# Shaping a minibinder against an adenovirus E3 glycoprotein

The target is the early E3 20.1 kDa glycoprotein of human adenovirus B serotype 3. Its site is a tyrosine-rich surface of strands and adjoining loops, met here by a three-helix minibinder of 72 residues.

Target sequence: MASVTALIIASIVTVAHGQTIVHITLGHNHTLVGPPITSEVIWTKLGSVDYFDIICNKTKPIFVICNRQNLTLINVSKIYNGYYYGYDRSSSQYKNYLVRITQPKLTVPTMTIIKMANKALENFTSPTTPNEKNIPNSMIAIIAAVALGMALIIICMLLYACYYKKFQHKQDPLLNFNI

Starting binder: MTKDELARRFLDALIDYYEEGGRPDPDDPDVVELRRGFEAVQENGGPEADEQLMALVAAALAYIRRERARRQ

The predicted pose of the binder on its target:
């Protein structure tokens, strides 16, 4: 038991240089393990929507539950991304996690659409798939529709992001860091 | 100062600030830029992100210290 504890502490020191990255699937729950306790561990989150915050037992904008040591993230979404620190003041020990929310099954369709659009717009080498059809005139119409759809989606996403940033930030480019 | 010492000083200062009733002002330009900085660093990841993260933590600590001084 003591030898295992010493190995865990050494692992923490090694990882503290590069931080521990935690990948959590969208919609799942996950528990971050805090430092070995001597008192109650206090959890903070850096980044995303809510600035740097002490987050135990919140339901908004993220839902988290603390016990004395650990932080449980409930039904994660993209706003849970960020750095989490679990800190025990009595021992001055902390753990740092970078939480990344992943959507492993959604990236492929977007890349496929982009590749099809690029094929229509450039002299890119054709994909060698047996399912590809040789219908030049119909293909031009389909590719034009896909390109317009992608452009509209991108424009909508950019407007949506700008809309959120303007309402949240008041003025993005004016912020000064005093370095 | 080591990365561990900086992190601990930040965490201690943040807890003290909250216990005093302080809260970061979400409309303060400094807080907005810190939030944008943390969001950018978390998306990039990797070893260079670690140095950038520590600079942002130092800036957040400086913000907290400034705000605590003003409240006294």
């Amino acid at each position: 038991m003591a030898s295992v504890t010493a190995l865990i502490i050494a692992s923490i020191v090694t990882v503290a240089h590069g931080q521990t990255i935690v990948h959590i699937t969208l919609g799942h729950n996950h528990t971050l393990v805090g430092p070995p306790i001597t008192s109650e561990v206090i959890w903070t989150k850096l980044g995303s929507v809510d600035y740097f915050d002490i987050i135990c037992n919140k339901t908004k904008p993220i839902f988290v539950i603390c016990n004395r040591q650990n932080l449980t993230l409930i039904n994660v979404s993209k706003i849970y991304n960020g750095y989490y620190y679990g800190y025990d003041r009595s021992s001055s020990q902390y753990k740092n996690y970078l939480v990344r929310i992943t959507q492993p099954k959604l990236t492929v369709p977007t890349m496929t659409i982009i590749k099809m659009a690029n094929k229509a717009l450039e002299n890119f080498t054709s994909p060698t798939t047996p399912n590809e059809k040789n219908i030049p005139n119909s293909m031009i119409a389909i590719i034009a529709a896909v390109a317009l759809g992608m452009a509209l989606i991108i424009i909508c996403m950019l407007l949506y992001a700008c809309y959120y940033k303007k309402f949240q930030h008041k003025q993005d480019p004016l912020l000064n860091f005093n370095i | 100062m080591t990365k561990d010492e900086l992190a601990r000083r930040f965490l201690d200062a943040l807890i003290d600030y909250y216990e005093e009733g302080g809260r970061p002002d979400p409309d303060d330009p400094d807080v907005v830029e810190l939030r944008r900085g943390f969001e950018a660093v978390q998306e990039n990841g990797g070893p260079e992100a670690d140095e950038q993260l520590m600079a942002l933590v130092a800036a957040a600590l400086a913000y907290i210290r400034r705000e605590r001084a003003r409240r006294q």

Every structure here, and every gain, loss or lack of change in binding, is computed rather than measured. Replacements are always in the binder, and each round is compared with the parent sequence, the best design up to that point.

## The strand surface and its borders

Q: What does R8→F/E43→Y do? Binder R8, in helix 1, lies against target S92 and Y94, while E43, in helix 2, only grazes target R100.

A: The pair is predicted to weaken binding greatly. No reliable bound arrangement emerges, so contacts cannot show which new aromatic ring is at fault.

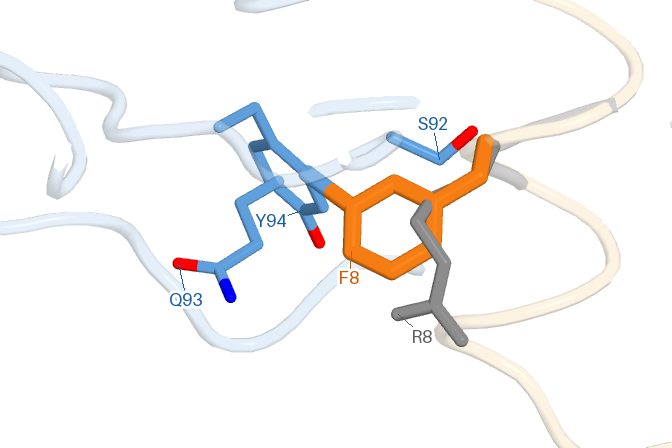
R8→F near target S92, Q93 and Y94, with the old binder overlaid on the new pose, the old side chain gray, the new one orange and target residues blue. Throughout, dashed lines are the polar contacts of just the one model drawn; only those that persist from model to model count as bonds in the text.

Q: How does P24→W fare? This binder loop proline rests on target Y51 and F52.

A: It is expected to reduce affinity. The tryptophan touches target F52 and hydrogen-bonds to its backbone, but the binder shifts and its Y18 loses a hydrogen bond to target D53. The large ring may not fit without displacing its neighbours.

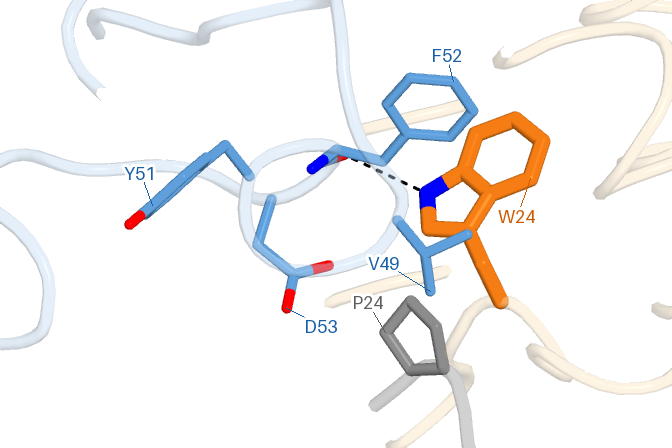
P24→W beside target Y51, F52 and D53.

Q: What about Q42→E/E43→A? Binder Q42 touches target N81 and Y83 and hydrogen-bonds to the G82 backbone. Its own backbone bonds to target R100, which binder E43 brushes.

A: Predicted binding is about the same, and the parent sequence stays. Binder E42 keeps both hydrogen bonds, which may explain the tolerance, while A43 remains at the fringe.

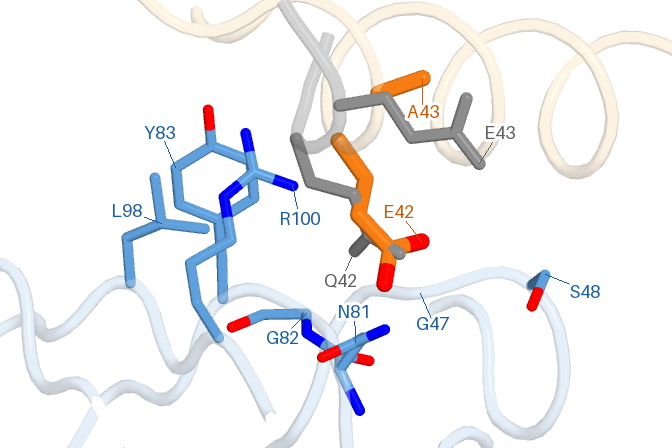
Q42→E/E43→A with target N81, G82, Y83 and R100.

Q: What follows from L11→F/L53→F? Binder L11 sits among target T44, Y85, Y87 and Y94, and binder L53, in helix 3, meets target Y83.

A: Together they are expected to reduce affinity sharply. Binder F53 adds target L46 and Y85, but binder F11 loses target Y94. Rigid rings may crowd a surface that leucine fits, though this round cannot separate the two replacements.

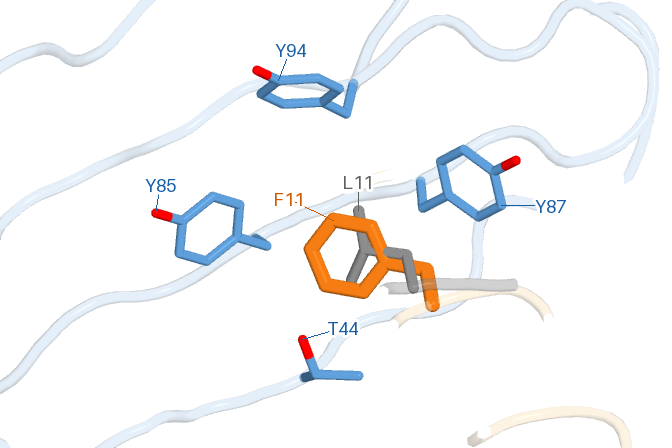
L11→F among target T44, Y85, Y87 and Y94.

## Contacts of helices 2 and 3

Q: What happens with R35→L? This helix 2 arginine lies along target S48 and Y51.

A: The replacement is predicted to weaken binding. Leucine settles against target G47, S48 and V49, and the binder moves, losing hydrogen bonds to target Y94 and D53. A branched hydrophobic group may sit awkwardly on this loop.

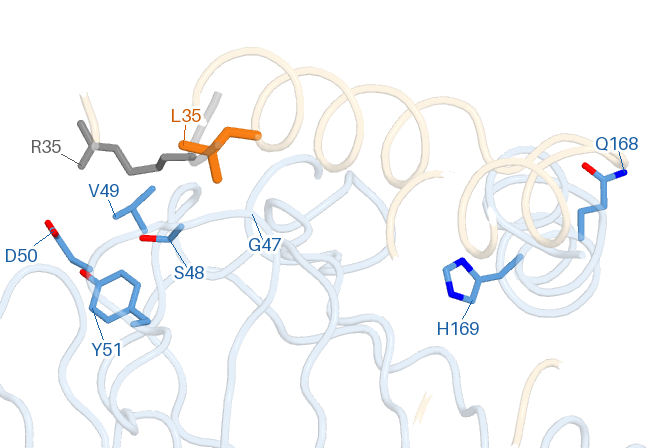
R35→L at the target loop from G47 to Y51.

Q: Does E39→S matter? The binder glutamate, one turn farther along, touches target S48.

A: Expected affinity hardly changes, so the serine is not kept. It hydrogen-bonds to the backbone of target S48, but nearby contacts are both gained and lost, perhaps cancelling out.

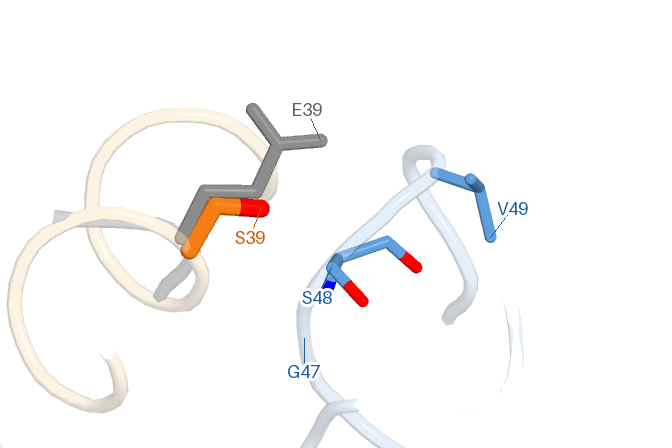
E39→S near target G47, S48 and V49, with the old binder superimposed.

Q: What does E43→A do alone, given the glutamate's faint contact with target R100?

A: It is expected to reduce affinity. Alanine is just as peripheral, and the binder shifts for reasons the local contacts do not explain. Since this replacement is neutral alongside Q42→E, its effect seems to depend on its neighbour.

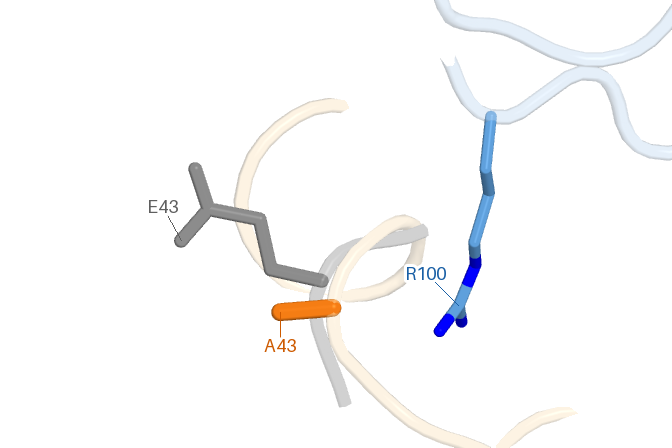
E43→A and target R100, with the old binder superimposed.

Q: How about A60→M, where helix 3 meets target F52?

A: Binding is predicted to hold steady, and the parent sequence stands. Methionine touches the same ring while binder P24 and L34 lose it, suggesting that the longer side chain merely trades contacts.

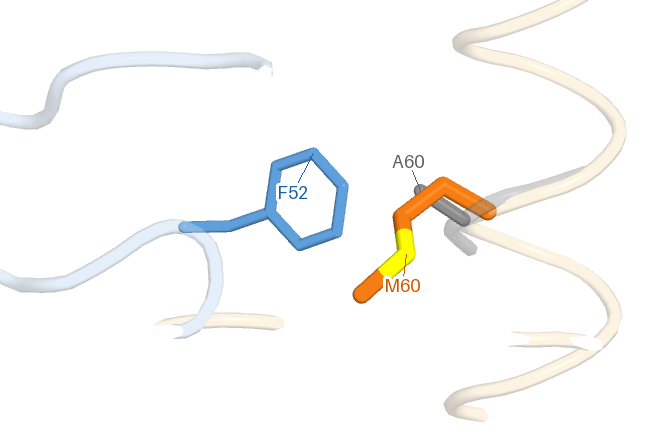
A60→M against target F52.

## Helix 1 across the site

Q: What comes of D4→L/A7→V? Both binder residues touch target Y94, and the aspartate also hydrogen-bonds to it.

A: This combination is predicted to weaken binding. Valine reaches target Y85, but leucine cannot make the hydrogen bond, and binder R8 and L11 lose target Y94. Disturbance around that tyrosine is a plausible cause, with neither replacement isolated.

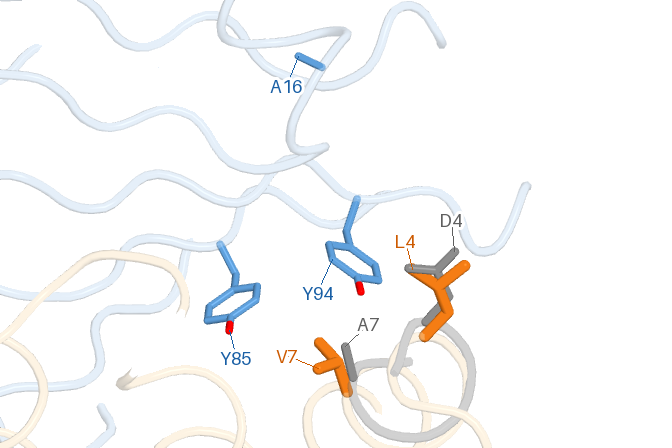
D4→L/A7→V with target Y85 and Y94.

Q: What is the effect of D16→E? The binder aspartate forms a salt bridge with target R89.

A: The change is expected to reduce affinity. Glutamate scarcely reaches that arginine, the pose shifts, and binder D12 loses its own bridge to it. The charge is unchanged, so side-chain length probably matters.

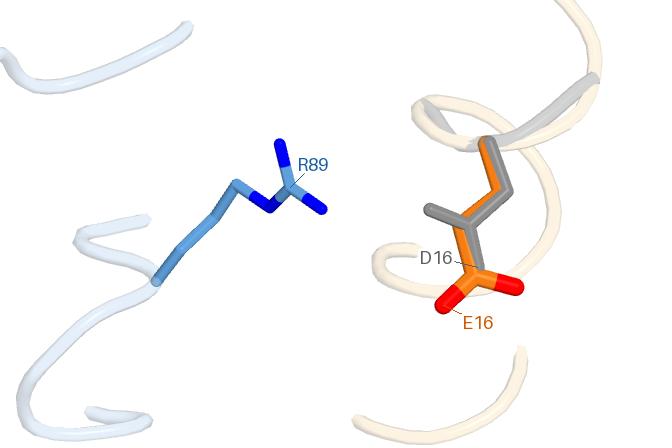
D16→E and target R89, with the old binder superimposed.

Q: And F10→A? This binder phenylalanine lies against target L46 and F52.

A: It is predicted to weaken binding severely. The binder can no longer be placed with confidence, suggesting that the ring is a hydrophobic anchor for which a methyl group cannot substitute.

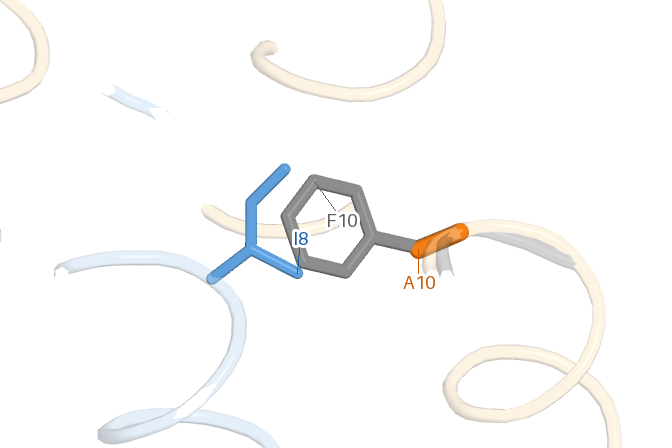
F10→A with target I8, the old binder overlaid on the new pose.

## Helix 2 and the loop before it

Q: What does E33→A/V41→A bring? Binder E33 has no consistent target partner, and V41 touches target Y83.

A: Little change in affinity is expected, and neither replacement is carried forward. Binder A33 touches target T5, while binder A41 keeps target Y83 and adds a backbone hydrogen bond to it. Valine's extra bulk appears dispensable in this pairing.

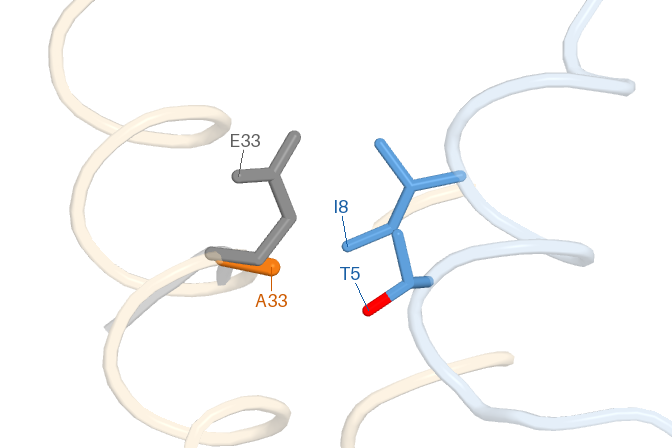
E33→A near target T5 and I8, with the old binder superimposed.

Q: How does R35→A fare, trimming the arginine that lies along target S48 and Y51?

A: It is predicted to strengthen binding, and this design becomes the parent sequence. Alanine touches target S48 and gains no new partner. Given the setback with leucine here, small size probably matters more than simply removing the charge.

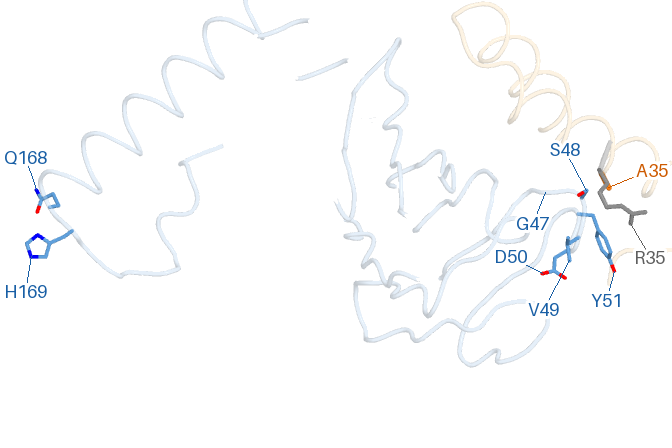
R35→A at the target loop from G47 to Y51.

Q: What about P24→I? In the new parent sequence, the proline touches target Y51 and F52, and its backbone hydrogen-bonds to that tyrosine.

A: Predicted affinity is essentially level, so proline stays. Isoleucine contacts target D53 instead. The binder loop seems to accommodate a medium side chain more readily than tryptophan.

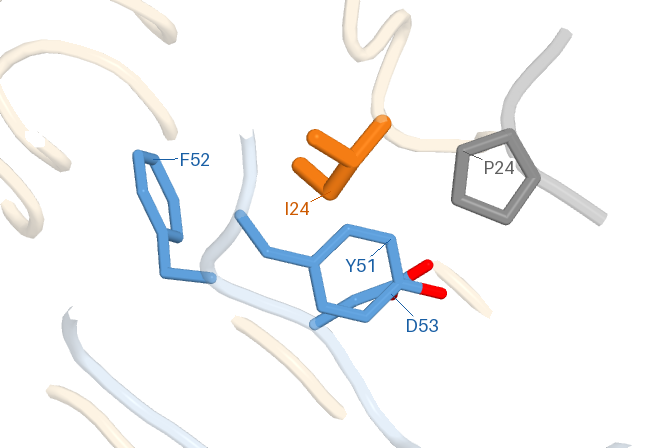
P24→I beside target Y51, F52 and D53.

Q: What happens with Q42→A? The glutamine touches target N81 and Y83 and bonds to the G82 backbone, while its own backbone bonds to target R100.

A: The replacement is expected to enhance affinity and joins the parent sequence. Alanine nestles against target G82 and Y83, giving up the G82 hydrogen bond but keeping the one to R100. Binder E43 adds a backbone bond to that arginine, so a short side chain may let the helix seat better.

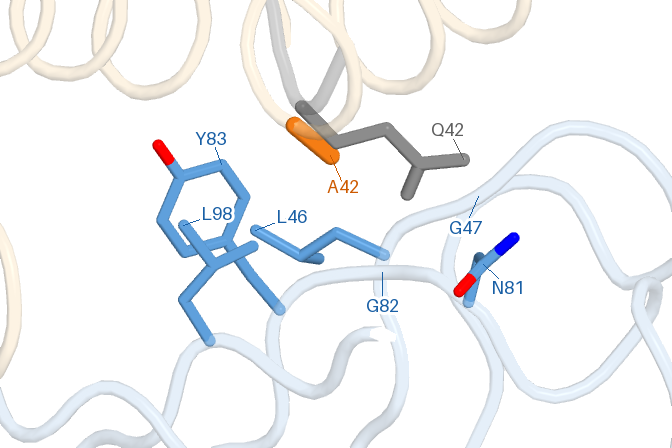
Q42→A near target N81, G82 and Y83.

## The tyrosine patch and the rim

Q: What does A7→T/E39→A do? Binder A7 touches target Y94, and binder E39 now both touches and hydrogen-bonds to target S48.

A: The pair is predicted to strengthen binding, and both enter the parent sequence. Threonine spans target Y85 and Y94, alanine meets target G47 and S48, and binder L11 gains target T44. Closer packing is a likely reason, though neither replacement can be credited alone.

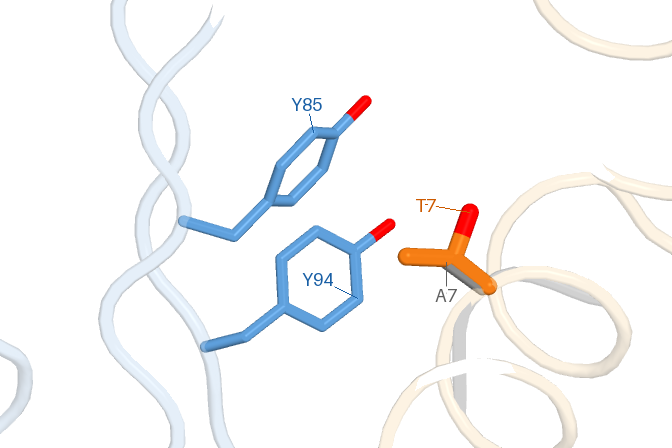
A7→T with target Y85 and Y94, the old binder overlaid on the new pose.

Q: How does L11→F behave by itself? The leucine again sits among target T44, Y85, Y87 and Y94.

A: It is expected to reduce affinity greatly. The ring again loses target Y94, and binder L14 comes away from target T44 and I54. This points to a pocket shaped for leucine, and could account for the earlier result with L53→F.

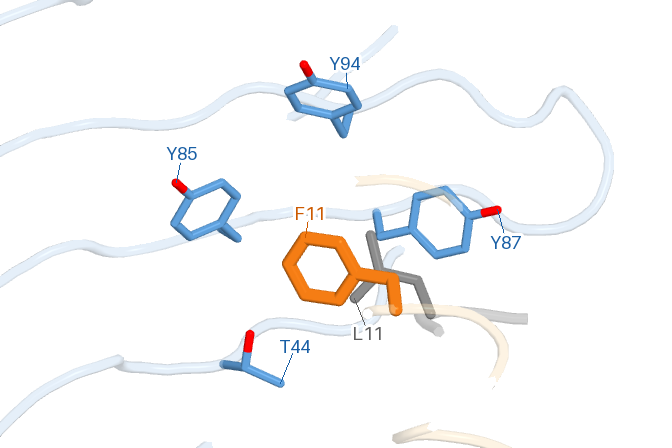
L11→F among target T44, Y85, Y87 and Y94.

Q: What follows from N44→Q? This helix 2 asparagine makes only glancing contact with target R100.

A: No real change in binding is predicted, and asparagine stays. Binder Q44 hydrogen-bonds to target R100 through its backbone, so the longer side chain probably adds little.

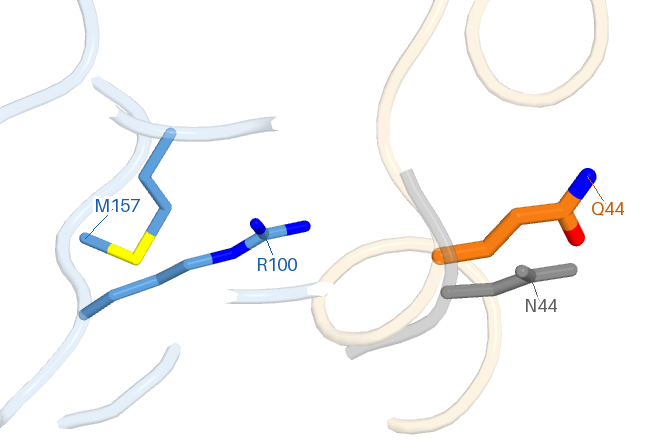
N44→Q with target R100 and M157.

## What the target wants from a binder

The best design carries A7→T/R35→A/E39→A/Q42→A. Together these replacements are predicted to strengthen binding greatly over the start, and the interface is modelled with confidence.

Final binder: MTKDELTRRFLDALIDYYEEGGRPDPDDPDVVELARGFAAVAENGGPEADEQLMALVAAALAYIRRERARRQ

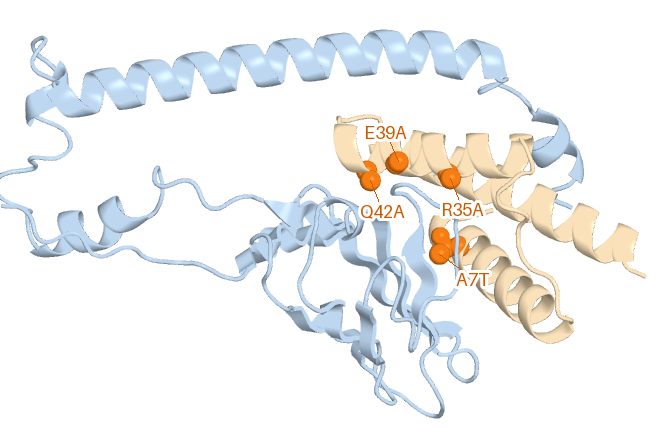
The whole final complex, with the target pale blue, the binder pale orange and side chains that differ from the start as orange spheres.

The predictions favor a closely fitted hydrophobic centre on helix 1: aromatic F10 against target L46 and F52, and aliphatic L11 among target T44, Y85, Y87 and Y94. Binder L14 and I15 extend this patch, while the loop and the other helices surround target F52. At the edges, binder D12, D16 and E19 pair with target R89, with aspartate preferred at position 16. Binder D4 hydrogen-bonds to target Y94, and binder T7 rests on target Y85 and Y94.

Along helix 2, the predictions favor small side chains facing the target: alanine at 35 and 42, and at 39 together with threonine at 7. They argue against phenylalanine at binder position 11, tryptophan at 24, leucine at 35, and trimming F10 or E43 alone to alanine. The pairs R8→F/E43→Y and D4→L/A7→V are also disfavored. On this surface, fit appears to matter more than added hydrophobic bulk.